The binder covers a loop-rich face of a small zinc finger protein from TACK group archaea, annotated as containing an HVO-2753-like zinc-binding pocket domain. This surface mixes exposed backbone, hydrophobic side chains and scattered charges.

Target sequence: MSKERLVFKLLPVDREVFCTSCGRKVTYERGIVAFKCPNCGEAIIVRCSICRKQANEYVCPNCGFTGP

Starting nanobody (VHH): QVQLQESGGGLVQPGGSLRLSCAASGSTSNIYIMGWYRQAPGKQREQVATINIGGNTYYADSVKGRFTISRDNAKNTVYLQMNSLKPEDTAVYYCNAGIYRSGYYFVQSWGQGTQVTVSS

Predicted starting complex, target first:
């Protein structure tokens, strides 16, 4: 499954989307990734292209797990 | 419910500075991110700066190097230090909080807005 198809399945199509790492609005941006938190499996983490390139940390909004 | 109280707006000359404050009250335990948006007459509301619970920040390109967002977690308050203000910074500034619920679902809370006017 391509990255674009996985992002589509995990994110709402009718709501704004924000980067979990920095808070930037990325609703219509390409090059974002989305995945379930690897620790709790509940929260959906979104990382914008800038935060991916800079390896910026995210904090899970549900359980507090910090990554990448 | 989360309530947001903004303060610190006003009239300032170009090159001047202002400091905005936004205090959150109510059910604040799941606030994940706070930040500032602004809306000038005839324009769409735009994101200015945000800070999440991990301390990571975002700034719009138009304000980078001039504006600084910070927070005091003990007070559930965020600040926006605005330096080197320009006439194009004139807008109503809104505080915003993103409150985590589940999955990707966040509820947003908005302040009433505070006017910032930069004019000679």
């Amino acid at each position: 499954m391509s990255k674009e198809r996985l992002v589509f399945k995990l994110l709402p199509v009718d709501r704004e989307v924000f980067c979990t790492s920095c808070g930037r609005k990325v609703t219509y941006e390409r090059g974002i990734v989305a995945f379930k938190c690897p620790n709790c499996g509940e929260a959906i983490i979104v990382r914008c292209s800038i935060c991916r390139k800079q390896a910026n940390e995210y904090v899970c909004p549900n359980c507090g797990f910090t990554g990448p | 419910q989360v309530q947001l109280q903004e303060s610190g707006g006003g009239l300032v000359q170009p090159g001047g500075s202002l400091r905005l404050s936004c205090a959150a009250s109510g059910s604040t335990s799941n606030i994940y991110i706070m930040g500032w948006y602004r809306q000038a007459p005839g324009k769409q509301r735009e994101q200015v700066a945000t800070i999440n619970i991990g301390g990571n920040t975002y700034y719009a390109d138009s304000v980078k190097g001039r504006f600084t967002i910070s927070r005091d977690n003990a007070k559930n308050t965020v600040y926006l230090q605005m330096n080197s203000l320009k006439p194009e910074d004139t807008a109503v500034y809104y505080c915003n909080a993103g409150i985590y619920r589940s999955g990707y679902y966040f509820v947003q809370s908005w302040g009433q807005g505070t006017q910032v006017t930069v004019s000679s």

Nothing here is measured in a laboratory: every structure and every outcome is a computed prediction. Residues are numbered sequentially along each chain, without an antibody numbering scheme. All substitutions are in the nanobody, and each mutant is made from and compared with the template, the best design so far.

The first mutant combines p.Asn52Gln and p.Ile53Tyr in CDR2, and predicted binding is weaker. In the template, Asn52 hydrogen-bonds to the backbone of target Thr20 and Ser21, while Ile53 rests on target Val59. Both replacements are longer and may fit poorly, but the mutant cannot be placed reliably on the target, so this is only an inference.

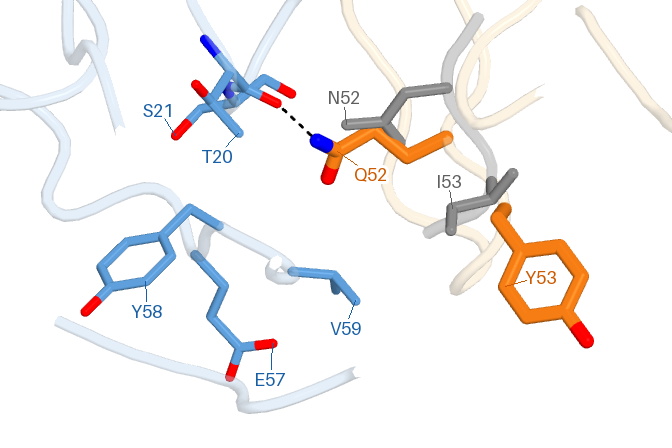
p.Asn52Gln and p.Ile53Tyr near target Thr20, Ser21 and Val59, with old side chains in gray, new ones in orange and target residues in blue. Throughout, dashed lines are the polar contacts of just the one model drawn; some don't hold up in repeat predictions, and the text doesn't count them.

With p.Thr50Val in CDR2 and p.Tyr104Asn in CDR3, computed binding is about unchanged, and the template stays. Valine lacks the hydroxyl for a hydrogen bond to the target's Cys22 backbone and lies against Gly23 instead. Asn104 gives up some of tyrosine's hydrophobic contacts but still touches target Pro12 and Ile44, and it hydrogen-bonds to Arg15 and the Leu10 backbone. Gains and losses may cancel.

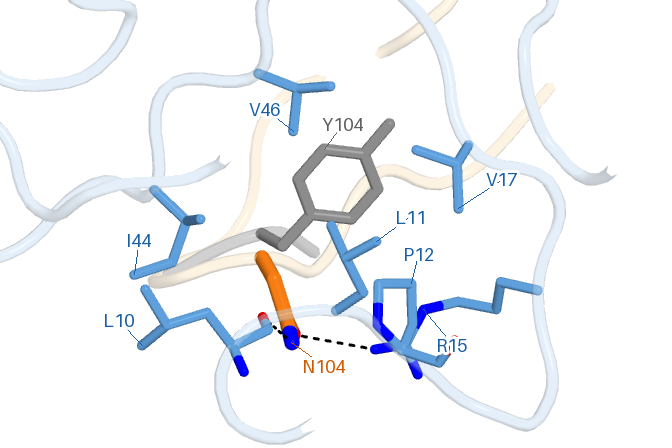
p.Tyr104Asn among target Leu10, Pro12, Arg15 and Ile44.

The CDR3 pair p.Gly103Pro and p.Tyr105Asn is expected to hurt, and no dependable binding mode emerges. The backbone of template Gly103 hydrogen-bonds to target Glu42 and to the Ile44 backbone, while Tyr105 lies against target Arg15. Proline has no amide hydrogen and restricts the loop's shape, and asparagine offers arginine less surface than a ring. Either could contribute.

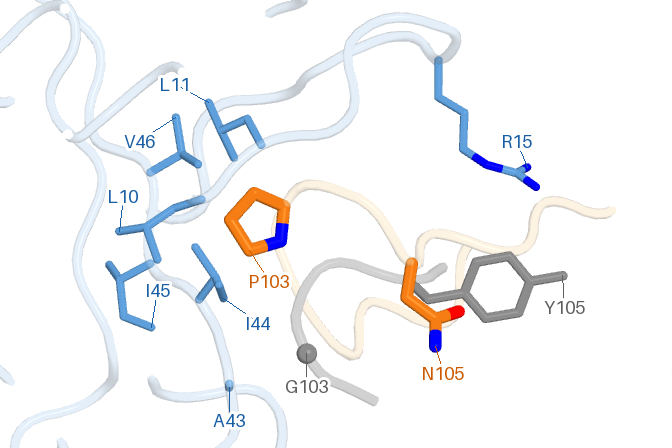
p.Gly103Pro and p.Tyr105Asn, overlaid on the template's pose, near target Arg15, Ala43 and Ile44.

When CDR2 receives p.Gly54Trp and p.Tyr58Glu, predicted affinity falls sharply, leaving the pose uncertain. Binder Gly54 only grazes target Val59, and binder Tyr58 covers target Cys22 and Arg24. A rigid indole may be hard to accommodate, while glutamate removes an aromatic face. The nearby arginine brings no apparent rescue.

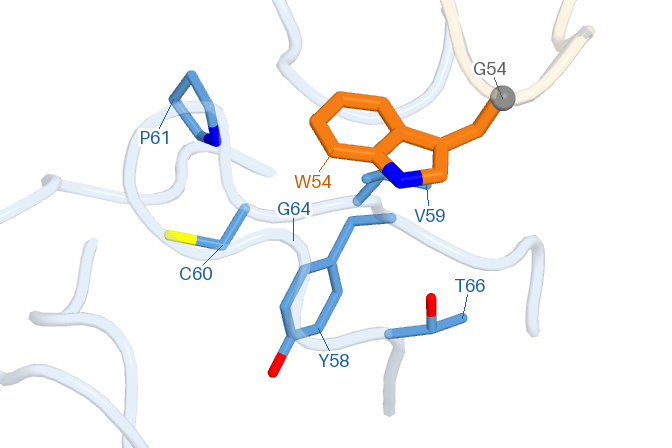
p.Gly54Trp, superposed on the template's pose, near target Val59, Pro61 and Thr66.

A mutant carrying p.Ile53Leu and p.Tyr100Leu scores far below the template and has no trustworthy pose. The first substitution moves a branch point at the contact with target Val59. The second removes a CDR3 ring that spans target Ala43, Pro61 and Asn62. Hydrophobic character alone seems insufficient at one or both sites, where shape may also matter.

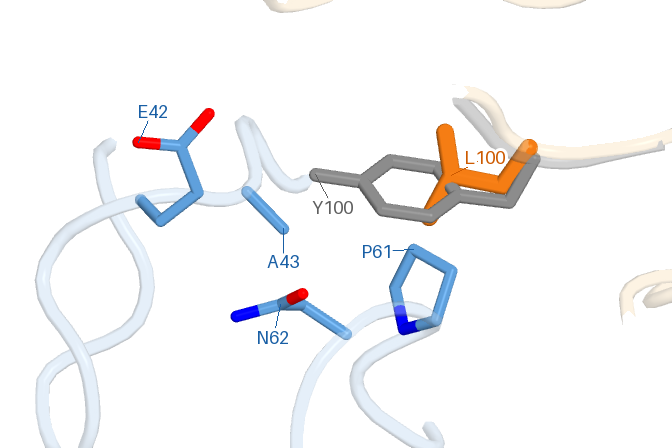
p.Tyr100Leu, overlaid on the template's pose, beside target Glu42, Ala43, Pro61 and Asn62.

For p.Met34Arg in CDR1 with p.Phe106Trp in CDR3, computed binding goes down steeply, again without a reliable pose. Binder Met34 makes no lasting target contact, but this position usually points into the nanobody's core, where a charge could disturb the fold. Tryptophan also enlarges the ring that meets target Pro61. The effects cannot be separated.

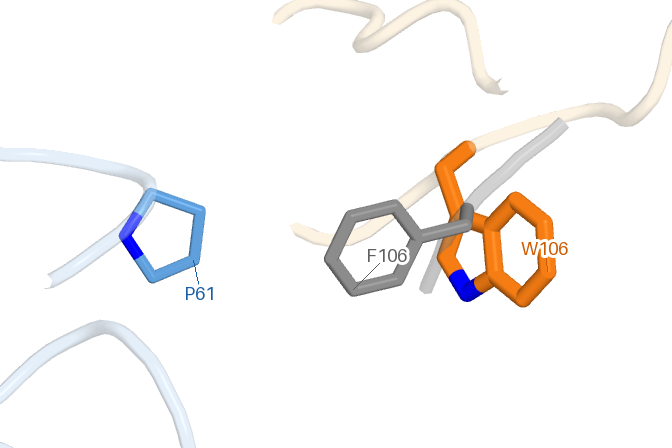
p.Phe106Trp, superposed on the template's pose, beside target Pro61.

Next come p.Tyr32Asn and p.Tyr58Asp, and predicted binding is much weaker. The template's Tyr32, in CDR1, lies over target Thr20, Val59 and Pro61 and hydrogen-bonds to the Thr20 and Val59 backbone. Small polar residues at binder positions 32 and 58 plausibly leave too much surface uncovered, although the mutant's placement is too uncertain to show this. The starting design remains the template.

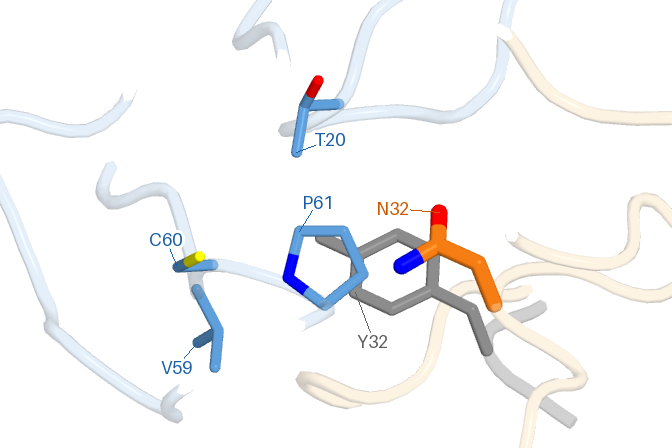
p.Tyr32Asn with target Thr20, Val59, Cys60 and Pro61.

With p.Gly54Arg, p.Gly98Lys and p.Gly103Leu, predicted affinity rises, and this mutant becomes the template. Arg54 forms a salt bridge with target Glu57, lies along Val59 and hydrogen-bonds to Thr66. In CDR3, Lys98 reaches target Phe18, and Leu103 leans on Glu42 while keeping the backbone pairing with Ile44. Filling space beside the former glycines seems to outweigh the loss of binder Tyr32's hydrogen bonds, though no single substitution can take the credit.

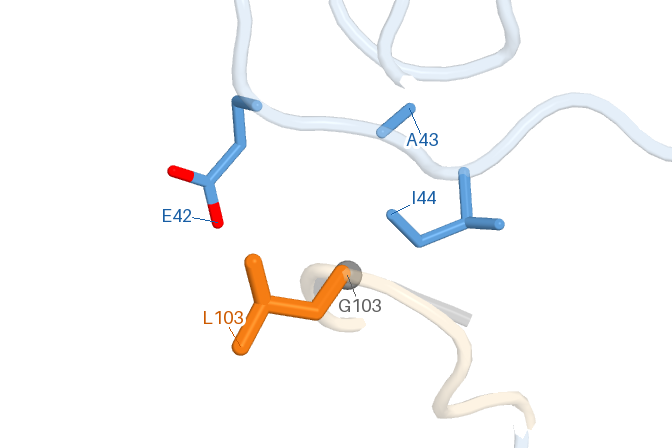
p.Gly103Leu beside target Glu42, Ala43 and Ile44.

The combination of p.Tyr32Phe and p.Gln108Glu is expected to help and is carried forward. Binder Tyr32 has already lost its hydrogen bonds, so its hydroxyl may be dispensable. Phenylalanine extends the contact from target Pro61 to Thr20, Val59 and Cys60, while Glu108 in CDR3 settles against target Phe18. The whole pose also shifts, and the nanobody's framework Gln47 trades backbone hydrogen bonds at target Gly23 and Lys25 for a bond at Cys22.

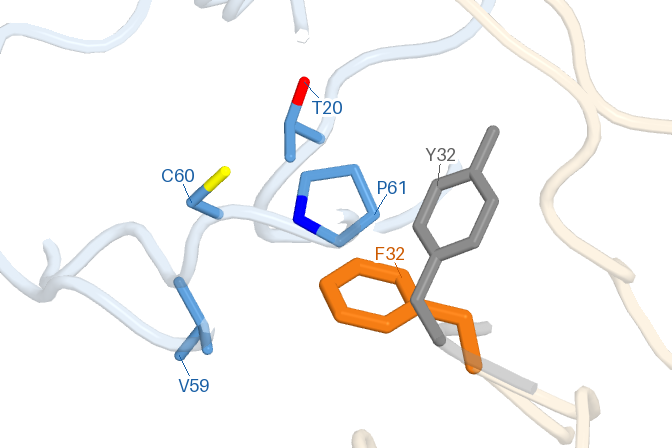
p.Tyr32Phe against target Thr20, Val59, Cys60 and Pro61.

After p.Phe106Thr and p.Val107Glu in CDR3, computed binding goes up, giving a new template. The smaller Thr106 rests on target Phe18 rather than Pro61, and residue 107 has no persistent contact before or after. Binder Tyr100 gains a hydrogen bond to the target's Glu42 backbone, while Leu103 loses its backbone pairing with target Ile44. The benefit may come from the loop resettling.

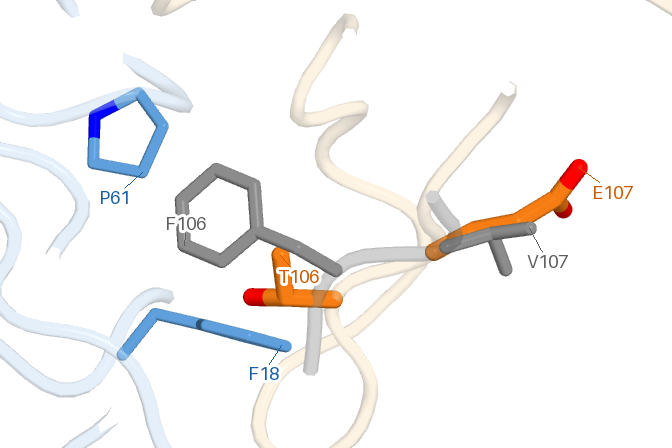
p.Phe106Thr and p.Val107Glu with target Phe18 and Pro61.

Introducing p.Ile33Asn in CDR1 and p.Ser102Arg in CDR3 makes predicted binding far weaker. Old and new side chains alike only brush the target, residue 33 around Ser21 to Gly23 and residue 102 at Glu42, where arginine forms no salt bridge. Binder Tyr100 loses its new hydrogen bond, but other contacts return, so the size of the drop is largely unexplained.

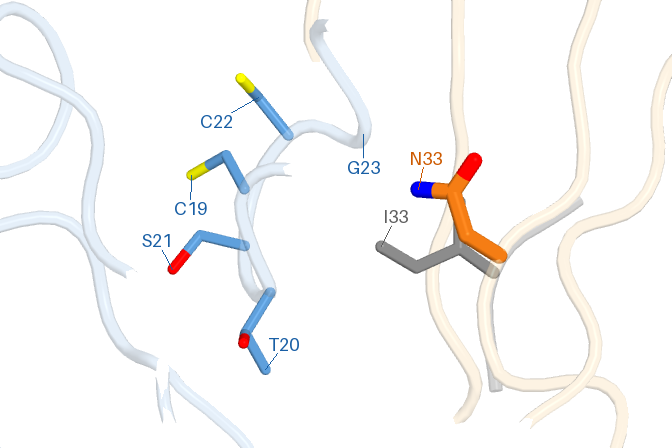
p.Ile33Asn beside the target loop from Cys19 to Gly23.

The mutant with p.Arg54His and p.Thr106Tyr scores well below the template, a large loss. His54 still touches target Val59 and hydrogen-bonds to Glu57, but the salt bridge and the Thr66 contact disappear. Histidine is shorter than arginine and mostly uncharged, which may account for this. Tyr106 adds contacts with target Arg15 and Glu16, yet the pair still loses, and binder Gln47 reverts to its earlier partners.

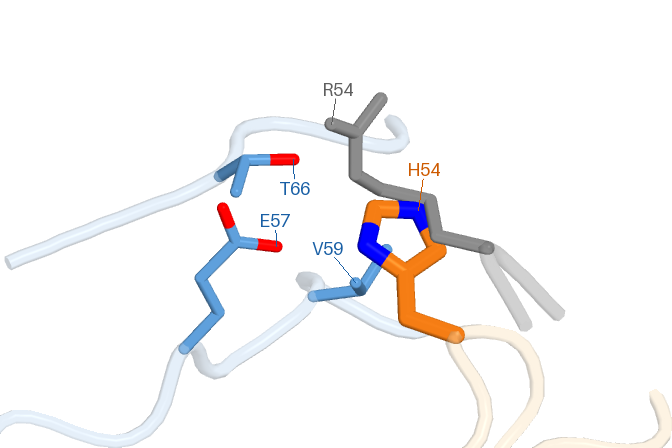
p.Arg54His near target Glu57, Val59 and Thr66.

Under p.Asn56Arg, p.Tyr58Phe and p.Tyr105Trp, predicted affinity falls. Binder Arg56 gains a salt bridge with target Glu57, and Trp105 keeps the contact with target Arg15. Binder Phe58 still covers target Ser21, Cys22 and Asn56 and adds Cys51, but loses tyrosine's hydrogen bond to the Glu57 backbone. That hydroxyl may matter, or Arg56 may compete with binder Arg54 for the same carboxylate.

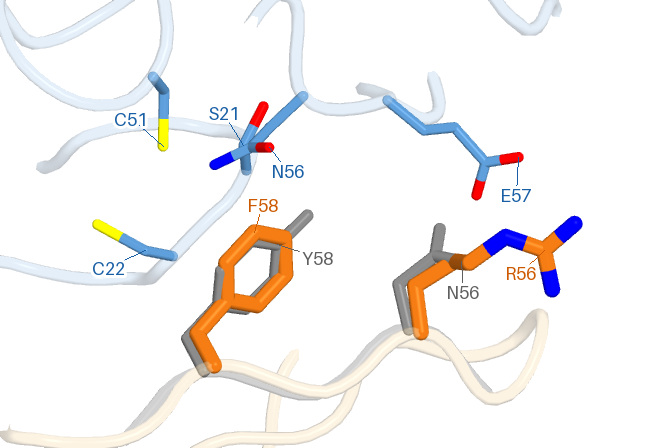
p.Tyr58Phe and p.Asn56Arg near target Ser21, Cys22, Cys51, Asn56 and Glu57.

With p.Arg101Lys and p.Leu103Ile in CDR3, predicted binding is stronger, and both substitutions enter the template. Residue 101 stays clear of the target, and isoleucine covers target Glu42, Ala43 and Ile44 just as leucine does. Binder Tyr104 regains contact with target Ile44. A β-branched residue may favor an extended backbone beside this strand, but the contacts explain little.

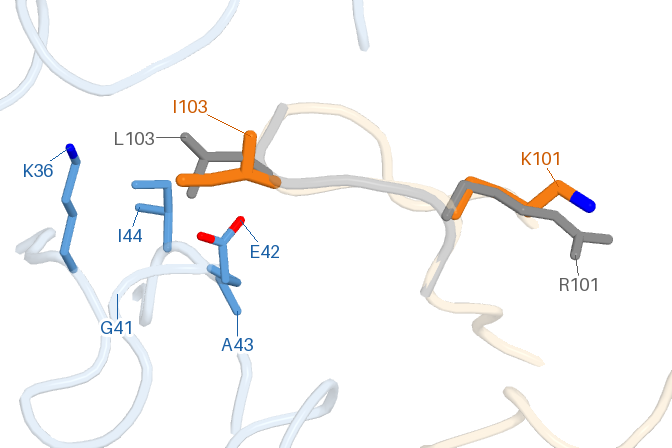
p.Leu103Ile and p.Arg101Lys near target Lys36, Glu42, Ala43 and Ile44.

Together, p.Phe32Trp and p.Glu108Phe send computed binding down markedly. Trp32 touches target Thr20 as well as Pro61, and Phe108 keeps the contact with target Phe18. Elsewhere, binder Gln47 exchanges its backbone bonds at target Cys22 and Arg24 for its earlier ones, and Arg54 lies less closely against target Glu57. The larger side chains may nudge the nanobody out of its preferred position.

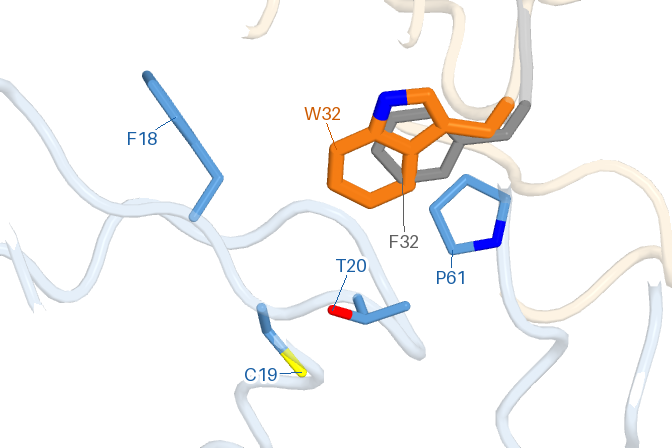
p.Phe32Trp near target Phe18, Thr20 and Pro61.

The pairing of p.Asn52Leu and p.Tyr104Trp is expected to hurt greatly. Leu52 gains contact with target Ser21, but its CDR2 neighbors suffer: Ile53 leaves target Val59, and Arg54 loses its salt bridge with Glu57. Trp104 keeps target Leu10 but loses Ile44. Because the earlier mutant with asparagine at 104 holds level, extra bulk seems a likelier problem there than the absence of tyrosine.

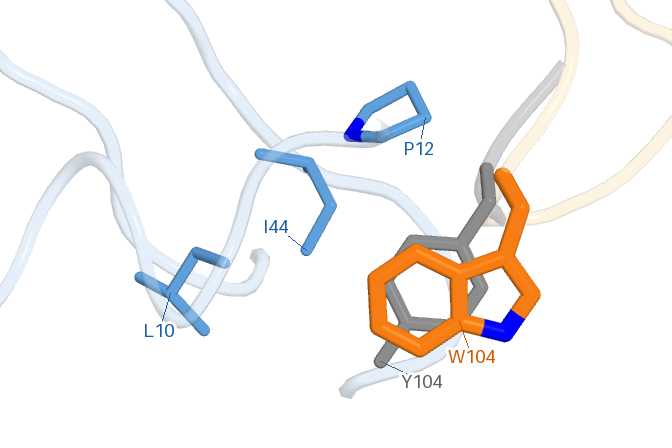
p.Tyr104Trp beside target Leu10, Pro12 and Ile44.

A CDR3 mutant bearing p.Lys98Leu, p.Tyr100His and p.Tyr105Asp scores below the template. Leu98 still meets target Phe18 but loses lysine's contact and backbone hydrogen bond with Gly23. His100 preserves tyrosine's contacts, and Asp105 replaces ring packing on target Arg15 with a salt bridge. An exposed ion pair pays a price for shedding water and may not make up for these losses.

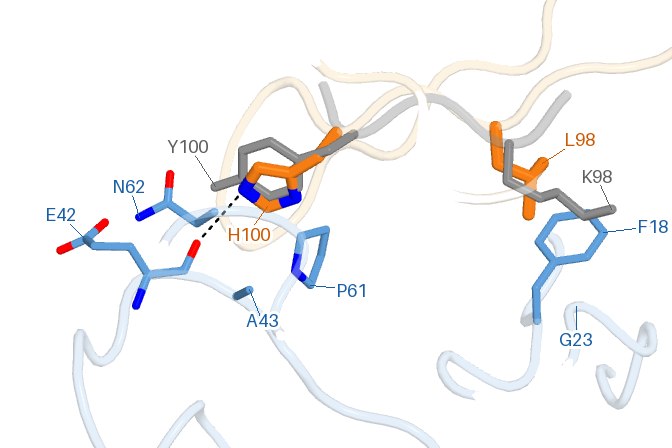
p.Tyr100His and p.Lys98Leu with target Phe18, Gly23, Glu42, Ala43, Pro61 and Asn62.

The best design overall is therefore the template left by p.Arg101Lys and p.Leu103Ile. Relative to the start, it carries p.Tyr32Phe, p.Gly54Arg, p.Gly98Lys, p.Arg101Lys, p.Gly103Ile, p.Phe106Thr, p.Val107Glu and p.Gln108Glu. Its predicted binding is far stronger, and its interface is modelled with confidence.

Final sequence: QVQLQESGGGLVQPGGSLRLSCAASGSTSNIFIMGWYRQAPGKQREQVATINIRGNTYYADSVKGRFTISRDNAKNTVYLQMNSLKPEDTAVYYCNAKIYKSIYYTEESWGQGTQVTVSS

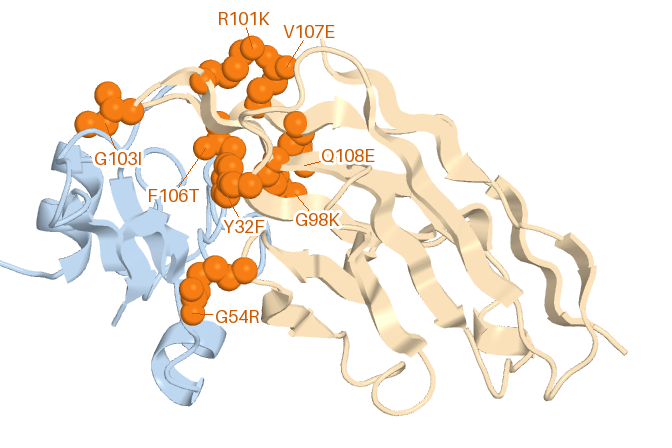
The final complex, with the target in pale blue, the binder in pale orange and side chains that differ from the start as orange spheres.

Since substitutions always come in groups, each preference is an inference. In CDR2, the predictions favor a long, positive Arg54 reaching target Glu57, Val59 and Thr66, a branched Ile53 on Val59, and a Tyr58 that offers both ring and hydroxyl. Binder Gln47 and Thr50 supply hydrogen bonds to the backbone of the target's Cys22 loop, while the rings of Phe32 and Tyr100 cover target Pro61.

In CDR3, they favor Lys98 bridging target Phe18 and Gly23, with Thr106 and Glu108 also against Phe18. Aliphatic Ile103 suits target Glu42 to Ile44, and Tyr105 suits Arg15. Binder position 104, beside target Leu10 and Ile44, appears to accept tyrosine or asparagine.

The predictions argue against tryptophan at every site tried, longer side chains at binder position 52, acids at 58, proline at 103 and a charge at 34. An added salt bridge is no guarantee of higher predicted affinity: this surface seems to reward side chains that fill gaps while leaving neighboring contacts in place.